Designing a minibinder against a fish phosphotransferase

The target is a phosphotransferase from the fish group Percomorphaceae, and the sequence used here may represent one domain of it. Its binding site is a mostly helical surface where hydrophobic side chains lie among charged ones.

Target sequence: MISGMYLGEIVRLLLVRMAQDGLLFQGQVSDQLQTPGAFTTSFISEVEEEGSGPQHTERILTGLSLRWSAVDLRAVCLVCDAVSSRAARLCAAALAAVANRIRTNRGLQQFQTTVAVDGTVYKKHPNFKAELQDVVQDLAPQCTLDFLVSVDGSGKGAAMVTAVAQRNAAQSHLIDDEEDEDQDQN

Starting minibinder, 64 residues: MSEYEILFELAKKLRKAKSPESILIVIIGLYEFKAETKNPKIKRIIERLIDIAWEKFKEARKKQ

This is the structural model for those sequences.
Amino acid sequence: MISGMYLGEIVRLLLVRMAQDGLLFQGQVSDQLQTPGAFTTSFISEVEEEGSGPQHTERILTGLSLRWSAVDLRAVCLVCDAVSSRAARLCAAALAAVANRIRTNRGLQQFQTTVAVDGTVYKKHPNFKAELQDVVQDLAPQCTLDFLVSVDGSGKGAAMVTAVAQRNAAQSHLIDDEEDEDQDQN
Amino acid sequence: MSEYEILFELAKKLRKAKSPESILIVIIGLYEFKAETKNPKIKRIIERLIDIAWEKFKEARKKQ
């Protein structure tokens, strides 16, 4: 299961180690940065928000009692991007594999379904959403996955609506295949 | 696949990673695996690989 809860903690661990090694914050490791959970997954979305300057990153790092330079701001963005992109690619690969399997098992030329996703990163992170969708399209080109953010985390009913619509499209293709006879001979 | 086979694959990916970005991706996977495993021997091996990977990351950054 891909959970947004761990992504912020992974970023925190990376930043702590980079700071300890002198790569960030002139080697400063604040007490707040060393606190588990202090870098929340929602901070990743704020750092990577499209179209904004670094003001969100500056506020987050200042709130963690860290002295940052312009180079540090870019490095934090790099770390957030790496964590988010890796998570999106792994999620996409898993979803594409399941979708391709369902399509093949049902004998369909096209398959469309709804996937419920839980997590702050997907809701608030346009780069994660876009990369997830792009990688799924590359790995499962005959499948369409409509993503629904679940507030309950249930996810139980979302796929059923899409499956009905997809059956109608497959029946159209079957009719076209049987229109002409035959052929041939020898 | 056993957790030792996962470690072997991560170590192989680390050996092949040359750019700071590719090394960072391996480091992320090592932290994720460390959080997931309940085997203390595996955790200790992961910690050693993390240290090796950060040294490799620092060396790759210097070459840029």

All structures here are computed, so every outcome is a prediction rather than a measurement.

At the start, binder helix 2 lays Leu24, Ile25, Ile28 and Tyr31 against the target around Leu14 and Ala82, while its Glu32 pairs with target Arg86. Helix 3 brings Asp51, Trp54, Phe57 and Lys58 to the stretch from target Leu14 to Leu23. Each step mutates the reference, meaning the best binder so far, and is compared with it.

1. What happens when L24V shortens a side chain on helix 2? Result: Predicted affinity decreases sharply. Binder Leu24 rests against target Leu14, Val79 and Ala82, whereas valine keeps no lasting contact, probably because it cannot reach them. Contacts elsewhere are both gained and lost. The starting design remains the reference.

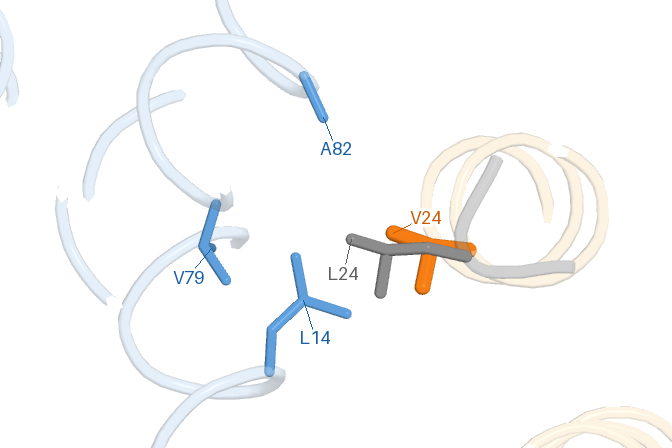
L24V is shown with the old side chain in gray, the new one in orange, and target Leu14, Val79 and Ala82 in blue. In every panel, a dashed line is a polar contact in that particular model; a bond that most other predictions lack is treated as absent in the text.

2. How does helix 2 respond to L24H/E32D? Result: The variant is predicted to bind far worse and is dropped. It cannot be placed reliably on the target. Histidine may be too polar for the hydrophobic patch, and aspartate too short to preserve the salt bridge to target Arg86, but their effects cannot be separated.

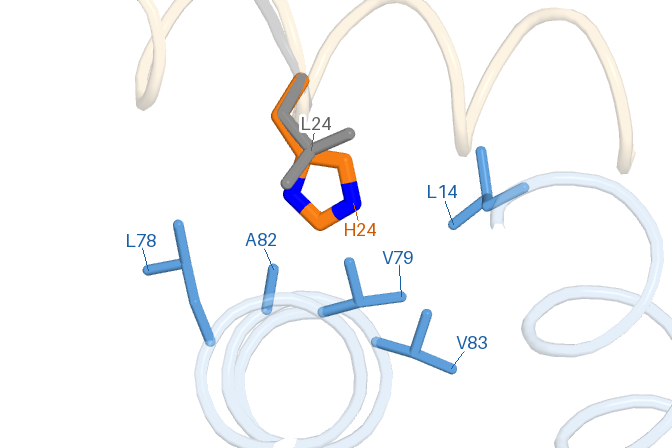
L24H is overlaid on the earlier pose beside target Leu14, Val79 and Ala82.

3. What does Y31F/F57M do, changing an aromatic residue on each contacting helix? Result: It is expected to reduce affinity greatly, so the reference stands. Binder Tyr31, which meets target Leu13 and Leu14, loses its hydroxyl, and Phe57, which meets target Met18 and Leu23, loses its ring. The variant's placement is too uncertain to show which loss matters.

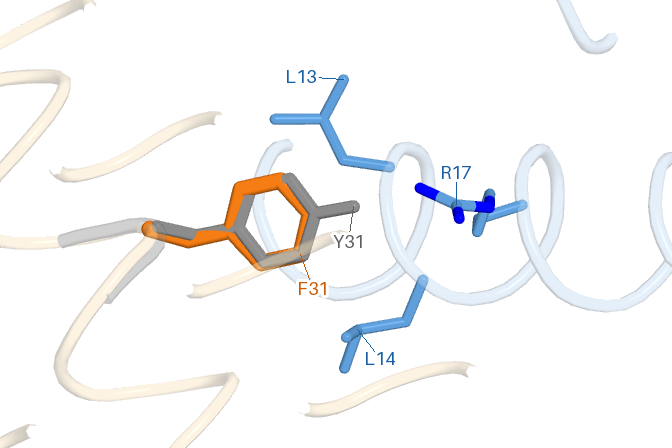
Y31F is superimposed on the earlier pose near target Leu13, Leu14 and Arg17.

4. What follows from K12R/I25D, which exchanges basic residues on helix 1 and puts an acid on helix 2? Result: Predicted affinity increases, and this becomes the reference. Binder Ile25 lay against target Ala82 and Arg86. Asp25 still touches Arg86, adds a backbone hydrogen bond with it, and forms a salt bridge with target Arg89, although a few contacts elsewhere disappear. An acid beside these arginines is the likely explanation, since position 12 stays off the interface, but the mutations are not tested separately.

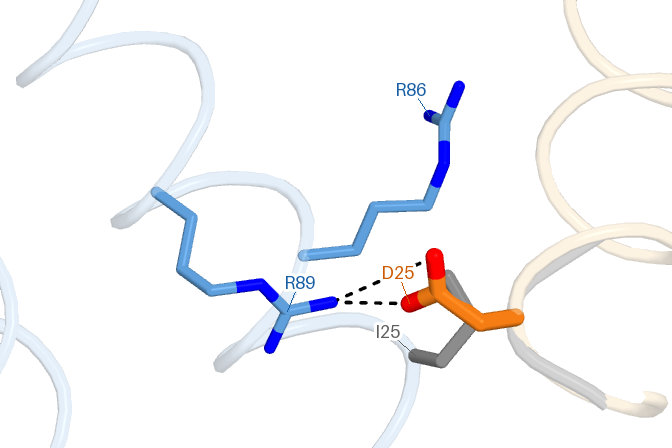
I25D appears with target Arg86 and Arg89, with the old binder overlaid on the new pose.

5. How does a smaller ring on helix 3, W54F, fare? Result: Predicted affinity is about unchanged, and tryptophan is retained. Phe54 keeps contact with target Arg17 and Met18 but not Leu14. The binder shifts, its Phe57 regaining target Met18 and its Ile28 losing target Leu14. Either aromatic residue seems acceptable here.

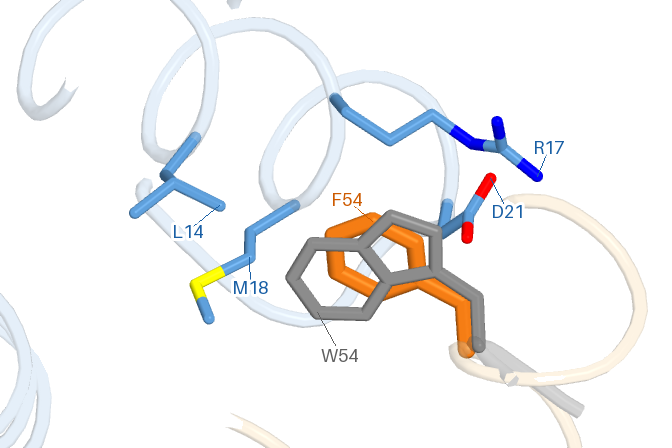
W54F is shown among target Leu14, Arg17, Met18 and Asp21.

6. What about F57Y/K58L, farther along helix 3? Result: This variant is predicted to bind worse and is set aside. The binder shifts, with both positions still touching target Leu23. Leu58 lies against target Asp21 but cannot form lysine's salt bridge with it. Losing that charge pair is a plausible cause, though the tyrosine may contribute.

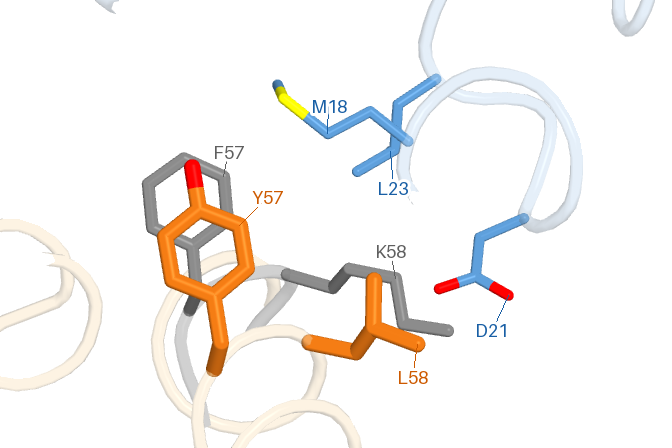
F57Y/K58L is shown beside target Met18, Asp21 and Leu23.

7. What is the effect of I28S, in the middle of helix 2? Result: A large decrease in predicted affinity leaves the reference in place. Binder Ile28 nestles among target Leu14, Ala82, Val83 and Arg86. With serine, the binder sits differently and this position only grazes target Leu78, suggesting that a small polar group cannot anchor the helix.

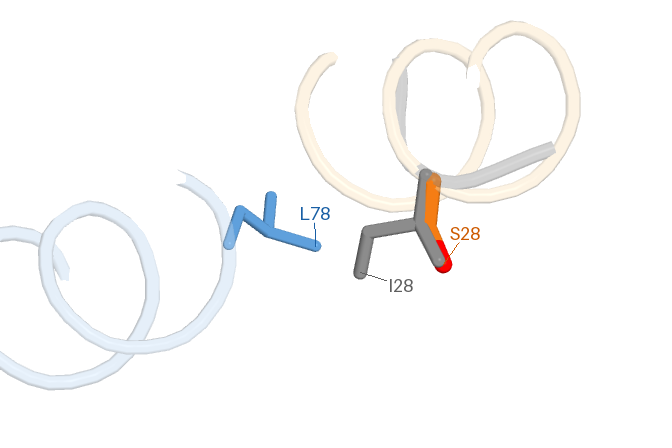
I28S appears near target Leu78, with the old binder superimposed on the new pose.

8. How does I28T/E36Q, also on helix 2, compare? Result: It is predicted to bind far worse and is discarded. The binder again adopts a different arrangement, with Thr28 just brushing target Arg74 and Leu78, while position 36 loses a faint contact with target Ile2. Threonine branches like isoleucine but is smaller and polar, so branching alone appears insufficient.

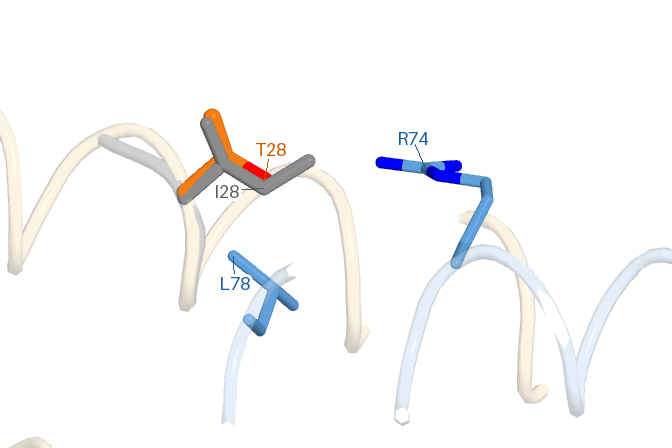
I28T appears near target Arg74 and Leu78, with the old binder overlaid on the new pose.

9. What comes of I28F/Y31F/D51N, spanning helices 2 and 3? Result: The combination is expected to reduce affinity severely and is not kept. No dependable bound arrangement emerges. A ring at binder position 28 might crowd the target near Ala82 and Val83, Tyr31 loses its hydroxyl, and Asn51 lacks the charge that paired Asp51 with target Arg17. Any of these could contribute.

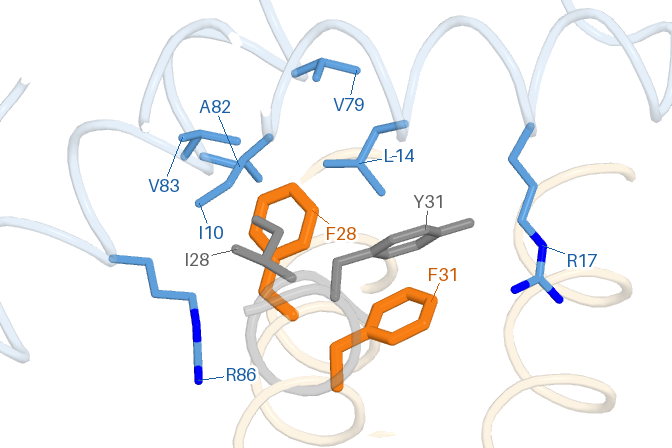
I28F and Y31F are shown with target residues including Leu14, Arg17, Ala82, Val83 and Arg86.

10. What does reversing a charge on helix 1 with K13E do? Result: The variant is predicted to bind better and becomes the reference. Neither side chain makes a lasting target contact. Elsewhere, binder Asp25 trades its packing against target Arg86 for a salt bridge, but the contacts do not explain how this mutation acts.

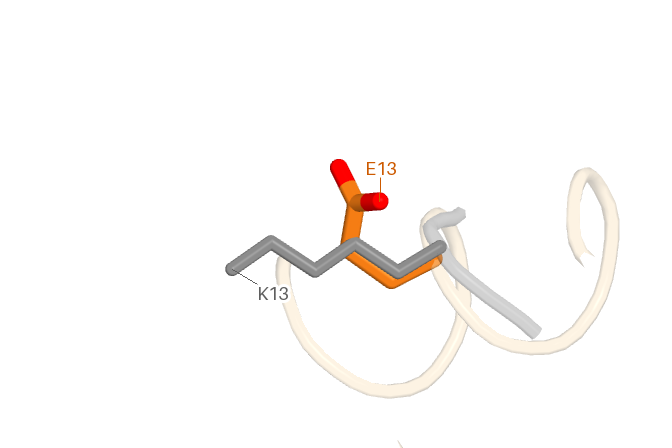
K13E is shown with no target residue close enough to draw.

11. How does S22A/A35L/I45M, spread over helices 2 and 3, turn out? Result: It is expected to enhance affinity, and all three mutations are carried forward. Where binder Ala35 had no steady partner, leucine reaches target Tyr6, Glu9 and Leu13, and neighboring binder Glu36 also meets Tyr6. Meanwhile, Asp25 loses its salt bridge to target Arg86, and Phe57 leaves target Leu23. Positions 22 and 45 remain off the interface, so leucine's added nonpolar surface is the likeliest cause, although no variant isolates it.

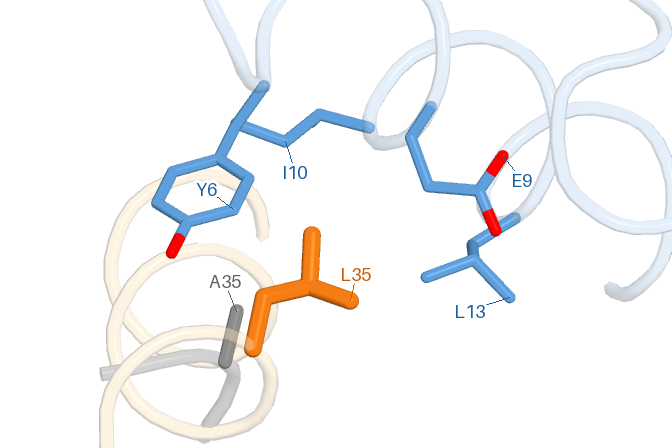
A35L is shown with target Tyr6, Glu9, Ile10 and Leu13.

12. What happens with Y31P on helix 2? Result: Predicted affinity decreases steeply, so tyrosine stays. The binder's position on the target becomes uncertain. Proline removes the ring that covered target Leu13 and Leu14 and, lacking a backbone amide hydrogen, probably disturbs the helix as well.

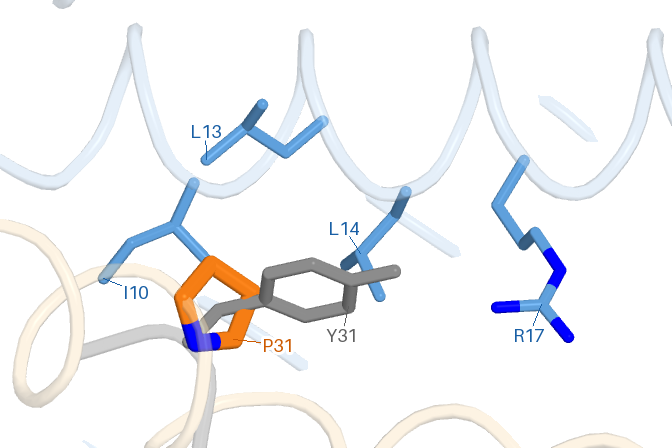
Y31P is overlaid on the earlier pose near target Ile10, Leu13, Leu14 and Arg17.

13. What does I27F/I28L/E32Q do to the same helix? Result: The variant is predicted to bind far worse, and the reference holds. Beforehand, binder Ile27 skims target Leu14, Ile28 fits against target Ala82, Val83 and Arg86, and Glu32 touches target Met1 and Ile10 while pairing with Arg86. Altered shape or lost charge could be responsible, but the new complex is too uncertain to interpret.

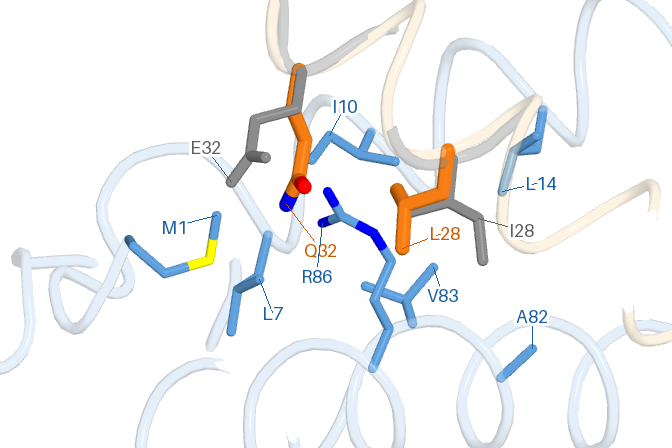
I28L and E32Q are superimposed on the earlier pose near target Met1, Ile10, Ala82, Val83 and Arg86.

14. What if D25E lengthens the acid on helix 2? Result: Predicted affinity stays about the same, and aspartate is kept. Glu25 preserves the salt bridge to target Arg89 and leans against target Arg86, while binder Lys58 adds contact with target Asp21. Charge appears to matter more than length here.

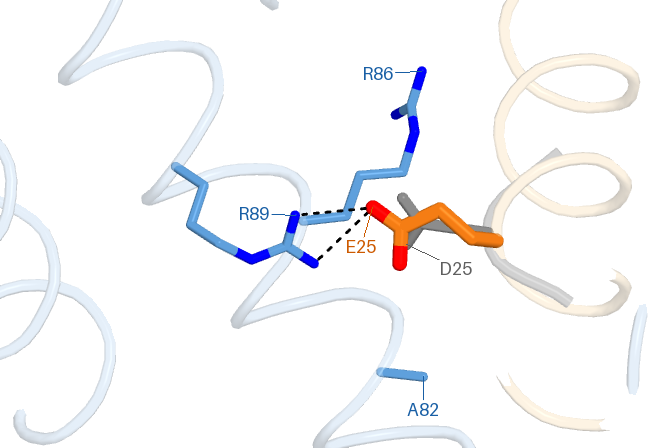
D25E is shown beside target Ala82, Arg86 and Arg89.

15. How does I28M/W54Q/F57M fare across helices 2 and 3? Result: It is expected to reduce affinity greatly and is left behind. The variant has no trustworthy placement. Binder Phe57 already lacks a steady contact, so the likelier causes are flexible methionine replacing Ile28 and polar glutamine replacing the ring over target Leu14, Arg17 and Met18.

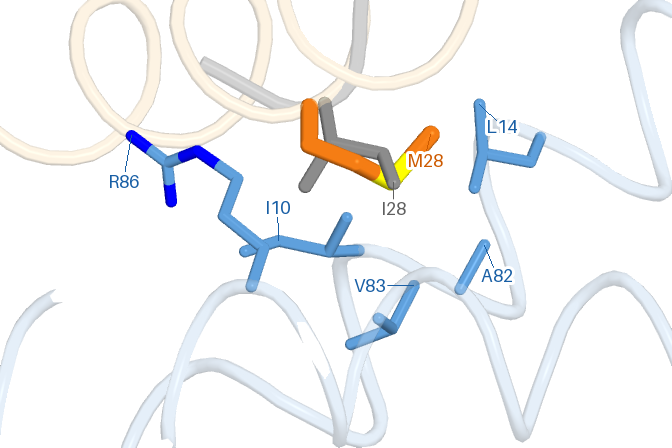
I28M is overlaid on the earlier pose among target Ile10, Leu14, Ala82, Val83 and Arg86.

16. What results from trimming two helix 2 side chains with I28V/Y31F? Result: Predicted affinity decreases by a wide margin, and neither mutation is kept. Val28 retains isoleucine's partners, and Phe31 adds target Arg17 to Leu13 and Leu14. Binder Glu36 loses target Tyr6 and Trp54 loses target Arg17, but other contacts form, including a salt bridge from binder Asp25 to target Arg86. These changes do not readily explain so large a loss.

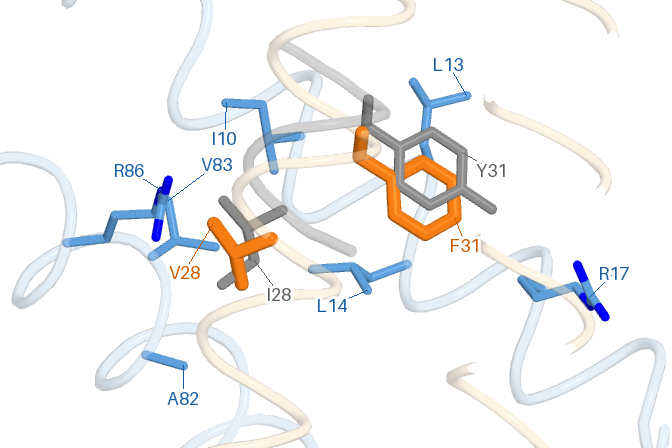
I28V/Y31F is shown with target residues including Leu13, Leu14, Arg17, Ala82, Val83 and Arg86.

The best design is the reference from step 11. It carries K12R/K13E/S22A/I25D/A35L/I45M and is predicted to bind far better than the start, with a confidently modeled interface.

Final sequence: MSEYEILFELARELRKAKSPEAILDVIIGLYEFKLETKNPKIKRMIERLIDIAWEKFKEARKKQ

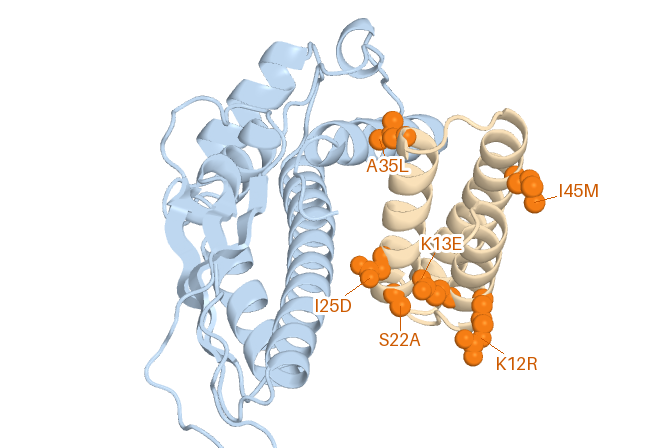
The final complex shows the target in pale blue and the binder in pale orange, with side chains that differ from the start as orange spheres.

For this target, the predictions favor a hydrophobic stripe along binder helix 2. Leu24 meets target Ala82, Ile28 meets Ala82, Val83 and Arg86, Tyr31 covers Leu13 and Leu14, and Leu35 extends to Tyr6, Glu9 and Leu13. Beside the stripe they favor acids, with aspartate or glutamate at binder position 25 facing target Arg89 and binder Glu32 facing target Arg86. On helix 3, the favored design has tryptophan or phenylalanine at position 54, flanked by Asp51 and Lys58, which pair with target Arg17 and Asp21. Binder Glu13 is also favored despite lying off the interface.

The predictions argue against shortening binder Leu24, placing a small polar residue at position 28, or putting proline at 31. Every variant that replaces Ile28 or Tyr31 is predicted to bind far worse, even with similar side chains, though most carry other mutations too. Removing the charges at binder positions 32, 51 and 58 also looks unfavorable, on evidence from combined mutations only.